# Nanobody mutations against the putative NADH dehydrogenase/NAD(P)H nitroreductase F9K07_17435

The surface covered by this nanobody (VHH) consisted mostly of loops, with a short stretch of helix alongside. It belongs to F9K07_17435, a putative NADH dehydrogenase/NAD(P)H nitroreductase from Pseudomonadota, and the sequence shown may be just one domain of that protein.

Target sequence: MIDDVAQDALFRHARSHNGWLDREVSTEQIHALYELLKWGPTSVNCSPARFLFLRTPLARERLRPHLAAGNVEKAMSAPVVVVVGYDLAFYEKVPQLFPHRPQAGAAFEGPQNQAHAEQTAFRNGSLQGAYLMLAARALGLDCGPMSGFDAAGVDATFWPGTQVKTNFLCGLGHGDPQRLFARLPRLTFDEACAIQ

Starting nanobody: QVQLVESGGGLVQPGGSLRLSCAASGFTFSSSGMSWVRQAPGEGFEWVSSIFPDGSTEDGDSAKGRFTTSRDDAKNTLYLQMSNLQPEDTGVYYCATAPLFASKSGLASWGQGTQVTVSS

All structures, and every call on whether binding went up, went down or held, came from computation rather than measurement. Each round mutated the parent sequence, meaning the best design up to that point. Mutations always refer to the nanobody, which is numbered sequentially rather than by an antibody scheme.

## Round 1: p.Ser31Lys

With p.Ser31Lys, predicted affinity fell. The mutation put a long, positive side chain in place of a small polar one in CDR1. Neither the starting nanobody nor the variant could be placed reliably on the target, so no contact explained the drop. The parent sequence stayed.

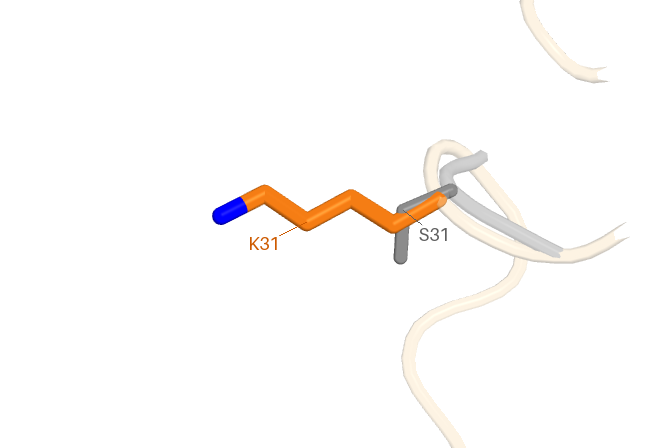
Close-up of p.Ser31Lys, with the old side chain gray and the new one orange; target residues would be blue, but none is near enough to draw. Only one of the repeated predictions is pictured each time, with dashes for its possible hydrogen bonds; only those that persist from model to model count as bonds in the text.

## Round 2: p.Ser32Ala + p.Pro53Asp

The pair p.Ser32Ala + p.Pro53Asp was predicted to weaken binding. It removed a hydroxyl from CDR1 and exchanged a rigid CDR2 proline for an acid. The binding position was uncertain both before and after, leaving no basis for blaming either mutation. Both were dropped.

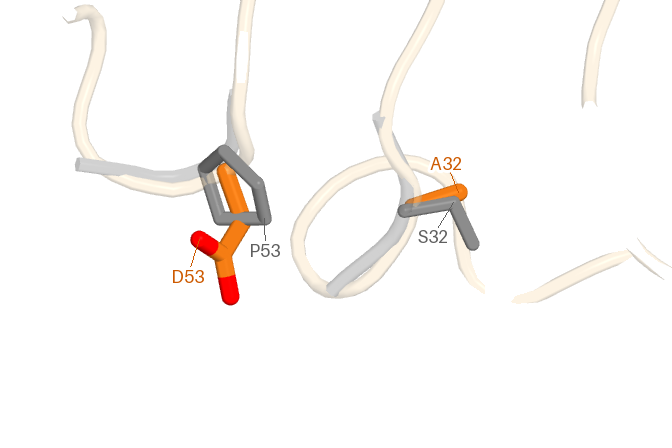
Close-up of p.Ser32Ala + p.Pro53Asp, with the old binder laid onto the new pose and no target residue near enough to draw.

## Round 3: p.Ser35Trp + p.Glu58Arg

After p.Ser35Trp + p.Glu58Arg, predicted affinity declined. These were drastic substitutions, adding a large ring at the end of CDR1 and reversing a charge in CDR2. With no trustworthy model of either complex, the cause remained open, and the starting sequence remained the parent.

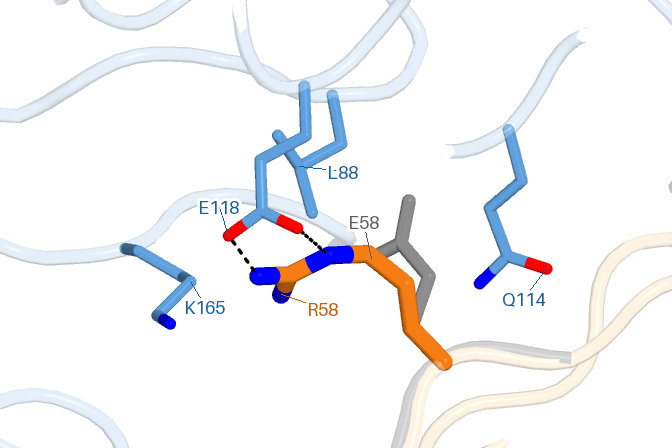
Close-up of p.Glu58Arg near target Leu88, Gln114, Glu118 and Lys165, with the old binder laid onto the new pose.

## Round 4: p.Phe101Glu

The CDR3 mutation p.Phe101Glu was predicted to strengthen binding. Whereas the phenylalanine version had no dependable placement, this one docked convincingly, with the binder's Glu101 against target Gly148. Glycine leaves its backbone accessible, and polar target residues such as Asn71 and Ser147 lay nearby, so the site plausibly suited a carboxylate better than a hydrophobic ring. This variant became the parent sequence.

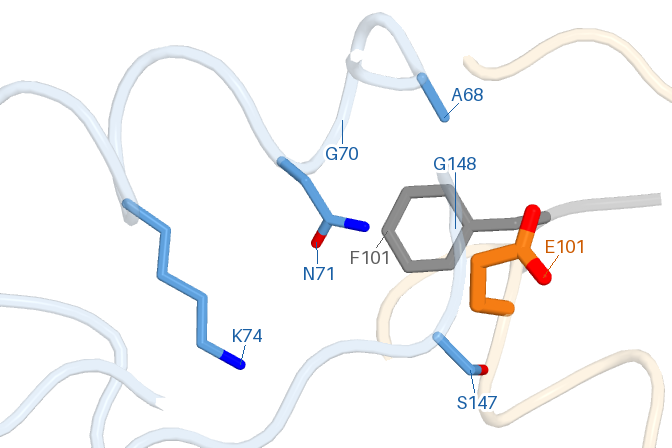
Close-up of p.Phe101Glu with target Ala68, Gly70, Asn71, Lys74, Ser147 and Gly148.

## Round 5: p.Thr97Val + p.Ala98Met

Introducing p.Thr97Val + p.Ala98Met sharply lowered predicted affinity. In the parent, Thr97 at the base of CDR3 had grazed target Phe181, Ala182 and Leu184, while its neighbour Ala98 had just reached Phe181. The variant could no longer be docked reliably.

Extra hydrophobicity might seem a good match for those partners, but methionine may have needed more room than was available, or the threonine hydroxyl may have supported the loop. The two effects could not be separated, and neither mutation was kept.

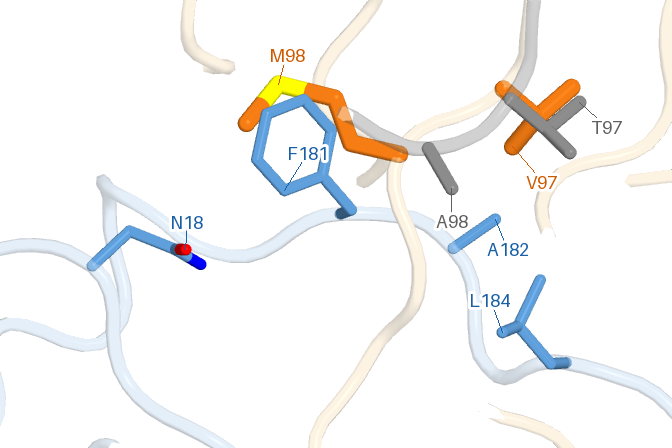
Close-up of p.Thr97Val + p.Ala98Met laid onto the earlier design's pose, with target Asn18, Phe181, Ala182 and Leu184.

## Round 6: p.Phe52Asp + p.Asp54His

With p.Phe52Asp + p.Asp54His in CDR2, predicted affinity dropped steeply. The binder's Phe52 had rested against target Asn18, Arg179 and Phe181. Its Asp54 had lain against target Gln178, close to the like charge of target Asp176.

Histidine could in principle have eased that repulsion, but the variant had no credible binding position. Losing the broad Phe52 ring was a likely cause, although it was not tested alone. The parent sequence was retained.

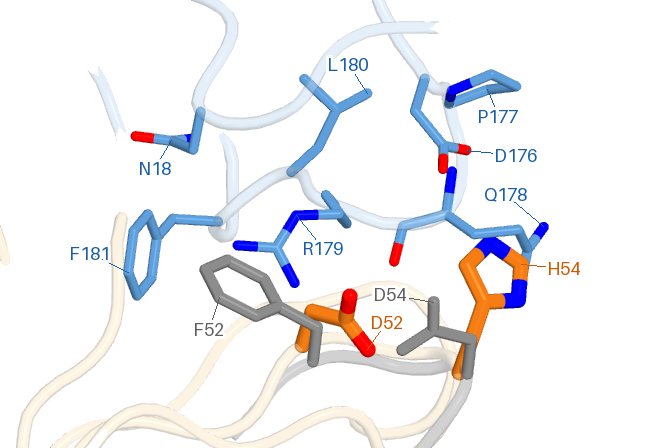
Close-up of p.Phe52Asp + p.Asp54His laid onto the earlier design's pose, with target Asn18 and the stretch from Asp176 to Phe181.

## Round 7: p.Pro99Gly + p.Leu107Arg

The combination p.Pro99Gly + p.Leu107Arg was predicted to weaken binding greatly. In the parent's CDR3, Pro99 had sat against the ring of target Phe181, and Leu107 had brushed target Leu184 and Pro185. No reliable placement survived the change.

Glycine removes both proline's contact surface and its restraint on the backbone, while arginine brought charge to a nonpolar edge. Either could have contributed, and both were discarded.

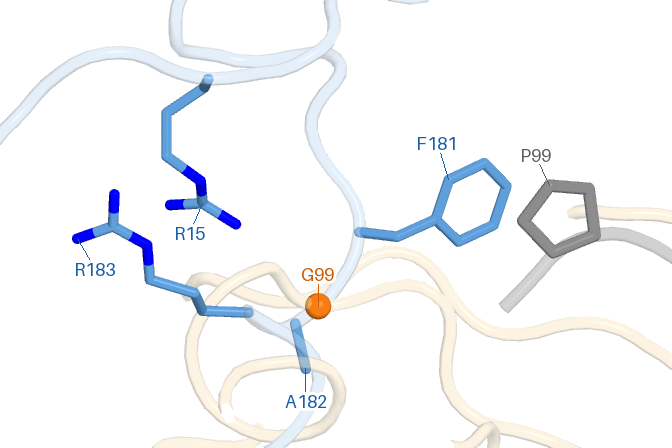
Close-up of p.Pro99Gly laid onto the earlier design's pose, with target Arg15, Phe181, Ala182 and Arg183.

## Round 8: p.Gly33Arg + p.Ser35Ala

Two CDR1 mutations, p.Gly33Arg + p.Ser35Ala, produced a large fall in predicted affinity. The binder's Gly33 had formed a main-chain hydrogen bond with the backbone of target Leu180, and its Ser35 had made only glancing contact with target Phe181. The variant's position on the target was uncertain.

Backbone pairing requires a close approach, which a bulky arginine may have blocked, though a cost from losing the serine could not be excluded. The parent sequence stood.

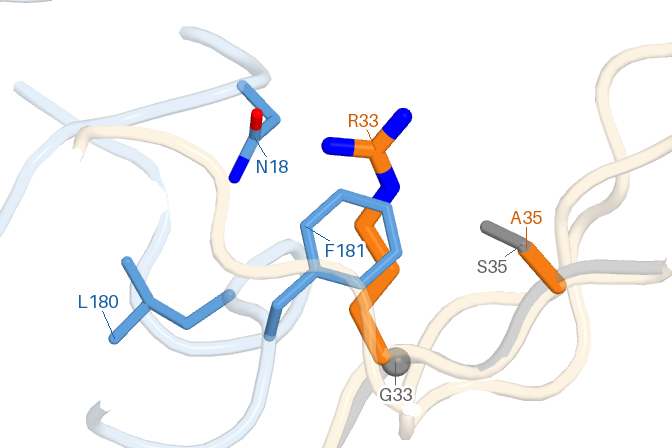
Close-up of p.Gly33Arg + p.Ser35Ala laid onto the earlier design's pose, with target Asn18, Leu180 and Phe181.

## Round 9: p.Pro99Asp

On its own, p.Pro99Asp was predicted to weaken binding severely. The parent's contact between Pro99 and target Phe181 gave way to a complex that could not be modelled with confidence.

This time a single position was responsible. Like glycine in round 7, aspartate lacks the compact nonpolar ring that probably both fitted Phe181 and shaped CDR3. Proline was kept.

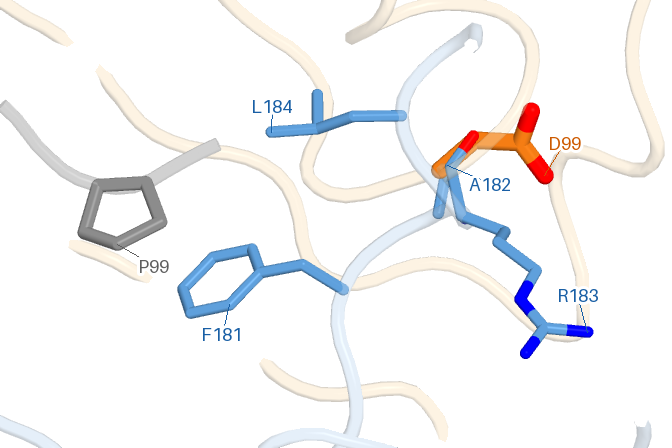
Close-up of p.Pro99Asp laid onto the earlier design's pose, with target Phe181, Ala182, Arg183 and Leu184.

## Round 10: p.Pro53Ser + p.Glu58Asp

With p.Pro53Ser + p.Glu58Asp, predicted affinity rose. The binder's Pro53 had only skimmed target Gln178 and Leu180, whereas Ser53 hydrogen-bonded to the Gln178 backbone through both its main chain and its side chain. Serine offers a backbone NH and a hydroxyl, and proline has neither.

The binder's shorter Asp58 kept the contacts of Glu58: a salt bridge to target Arg179 and a close approach to the similarly charged target Glu73. The new hydrogen bonds were therefore the likelier source of the gain, though that was not isolated. Both mutations entered the parent sequence.

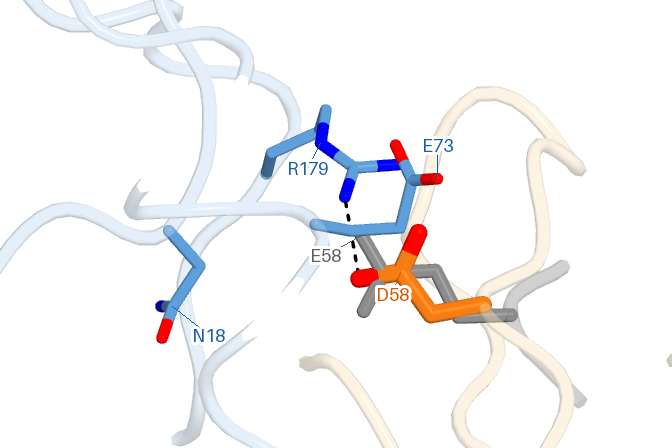
Close-up of p.Glu58Asp with target Asn18, Glu73 and Arg179.

## Round 11: p.Ser32Tyr + p.Glu101Ser

Combining p.Ser32Tyr + p.Glu101Ser reduced predicted affinity. In CDR1, Tyr32 spread over target Leu180, Phe181 and Ala182, where serine had reached only Ala182. In CDR3, however, the parent's Glu101 had been hydrogen-bonding to target Asn71, Ser147 and the Gly148 backbone, and Ser101 made no lasting contact.

CDR2 also shifted, with Phe52 leaving target Asn18 and Asp54 moving away from target Asp176 and Gln178. Serine was probably too short to replace the glutamate, which may have masked any benefit from tyrosine. The pair was not adopted.

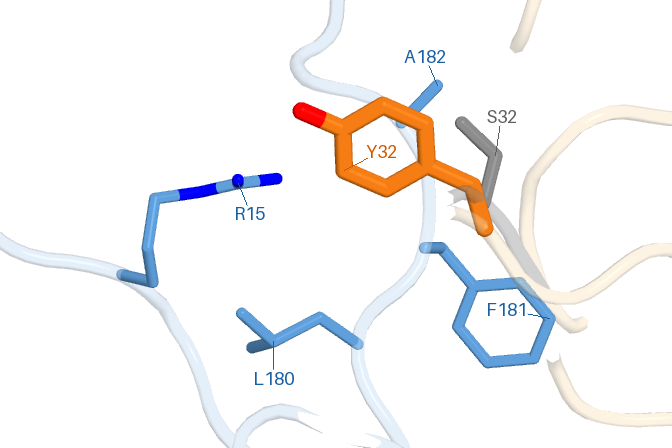
Close-up of p.Ser32Tyr with target Arg15, Leu180, Phe181 and Ala182.

## Round 12: p.Phe52Leu + p.Thr57Lys

The CDR2 pair p.Phe52Leu + p.Thr57Lys sent predicted affinity down sharply. The binder's Phe52 had contacted target Asn18, Arg179 and Phe181, while Thr57 had no consistent partner. The variant lacked a dependable docked position.

Together with round 6, this suggested that position 52 needed a flat aromatic ring, for which even hydrophobic leucine was no substitute. Both tests included a second mutation, so this remained an inference. The parent sequence did not change.

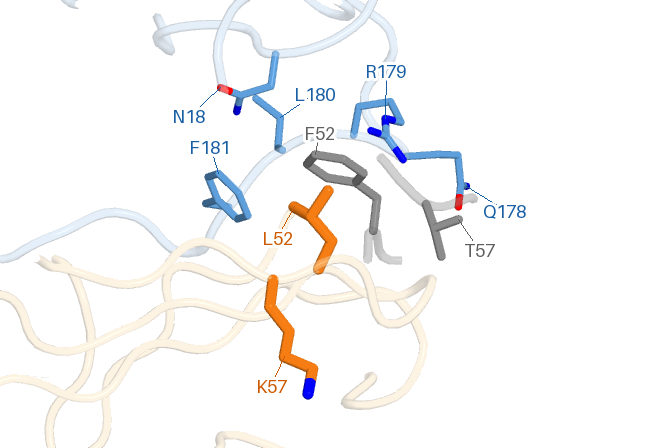
Close-up of p.Phe52Leu + p.Thr57Lys with target Asn18, Gln178, Arg179, Leu180 and Phe181.

## Round 13: p.Pro99Phe + p.Ala102Leu

In CDR3, p.Pro99Phe + p.Ala102Leu was predicted to weaken binding. Phe99 lay against target Gly70 instead of proline's partner, target Phe181. Leu102 lost the faint contact that alanine had made with target Leu184.

The complex could still be modelled, but the larger side chains did not build on the old contacts. This fitted the idea that proline's shape mattered at position 99, beyond its hydrophobicity. Neither mutation was carried forward.

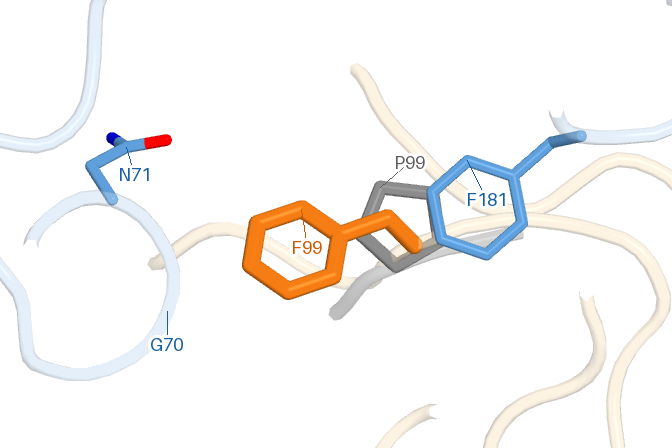
Close-up of p.Pro99Phe with target Gly70, Asn71 and Phe181.

## Round 14: p.Ser32Phe + p.Thr97Asn

After p.Ser32Phe + p.Thr97Asn, predicted affinity increased. The binder's Phe32 extended serine's contact with target Ala182 to Leu180 and Phe181 as well, laying a hydrophobic ring across a nonpolar stretch. Its Asn97 grazed target Phe181, Ala182 and Leu184, much as threonine had.

Tyrosine had covered the same stretch in round 11, but there Glu101 had been removed. The added ring was a reasonable explanation for this gain, although asparagine may have shared in it. The double mutant became the parent sequence.

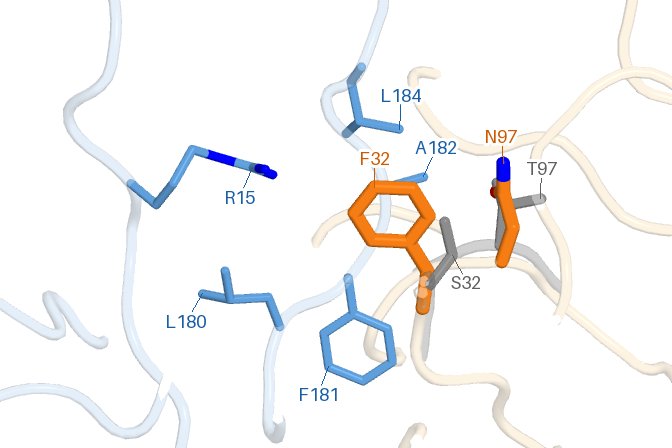
Close-up of p.Ser32Phe + p.Thr97Asn with target Arg15, Leu180, Phe181, Ala182 and Leu184.

## Round 15: p.Ser31Lys + p.Ala108Gly

With p.Ser31Lys + p.Ala108Gly, predicted affinity held about steady. Lys31 in CDR1 brushed target Leu180 just as serine had, and Gly108 in CDR3 gave up alanine's marginal contact with target Leu184. Both positions appeared peripheral. The drop seen with Lys31 in round 1 did not recur in this different background, but with no gain the parent sequence was kept.

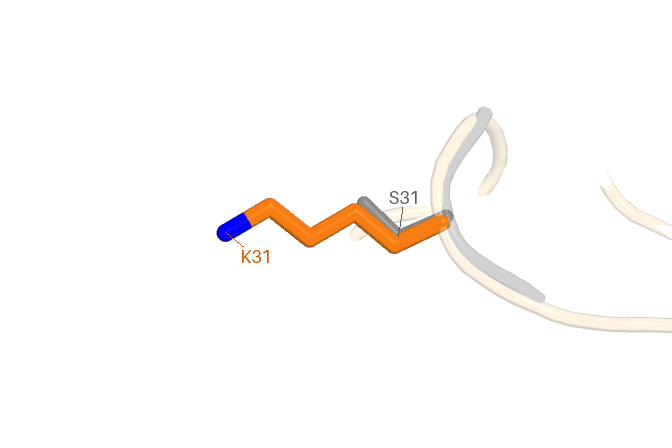
Close-up of p.Ser31Lys, with no target residue near enough to draw.

## Round 16: p.Ser56Phe + p.Leu107Phe

The pair p.Ser56Phe + p.Leu107Phe was predicted to leave binding essentially unchanged. In CDR2, Phe56 traded serine's hydrogen bond to target Arg179 for packing against Arg179 and target Glu73. In CDR3, Phe107 skimmed target Leu184 and Pro185 as leucine had.

The binder's Asp58 lost its salt bridge to Arg179 along with its unfavorable proximity to Glu73, while the binder's Asp54 moved against Arg179 and formed a salt bridge instead. These gains and losses seemed to cancel, and the parent sequence remained.

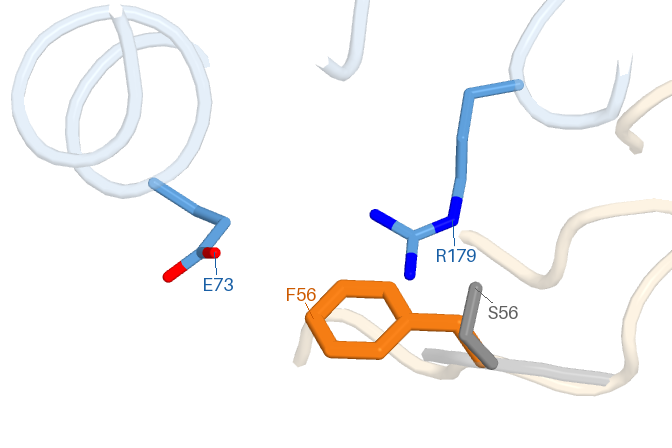
Close-up of p.Ser56Phe with target Glu73 and Arg179.

## What this target wants from a binder

The best design overall came from round 14 and carried p.Ser32Phe + p.Pro53Ser + p.Glu58Asp + p.Thr97Asn + p.Phe101Glu. Its predicted affinity was far above that of the start, and its interface was modelled with confidence.

Final nanobody: QVQLVESGGGLVQPGGSLRLSCAASGFTFSSFGMSWVRQAPGEGFEWVSSIFSDGSTDDGDSAKGRFTTSRDDAKNTLYLQMSNLQPEDTGVYYCANAPLEASKSGLASWGQGTQVTVSS

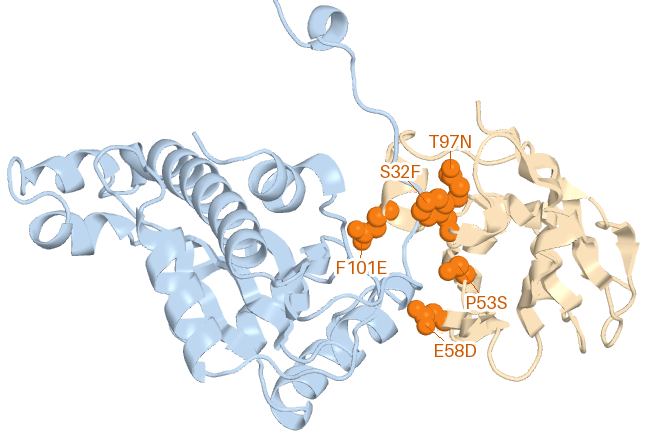
The whole final complex, with the target pale blue, the binder pale orange and the side chains that differ from the start as orange spheres.

The predictions favored a close fit to the target loop from Gln178 to Ala182. Three binder rings surrounded target Phe181: aromatic Phe32 and Phe52, and compact Pro99. The binder's Gly33 and Ser53 paired with the backbone of target Leu180 and Gln178, respectively, suggesting a need for minimal bulk at 33 and a small hydrogen-bonding residue at 53.

Beside that loop, the predictions favored a long acidic side chain at binder position 101, where glutamate hydrogen-bonded to target Asn71, Ser147 and Gly148. Target Arg179 had an acidic partner in the binder's Asp58 and a hydrogen bond from Ser56, though that arrangement tolerated reshuffling. Framework Trp47, which was never varied, covered target Ala69 and Gly70.

The clearest change to avoid was replacing Pro99. With less certainty, since they were tested in pairs, the predictions also argued against removing the ring at 52, shortening Glu101, or adding bulk at 33 or 98.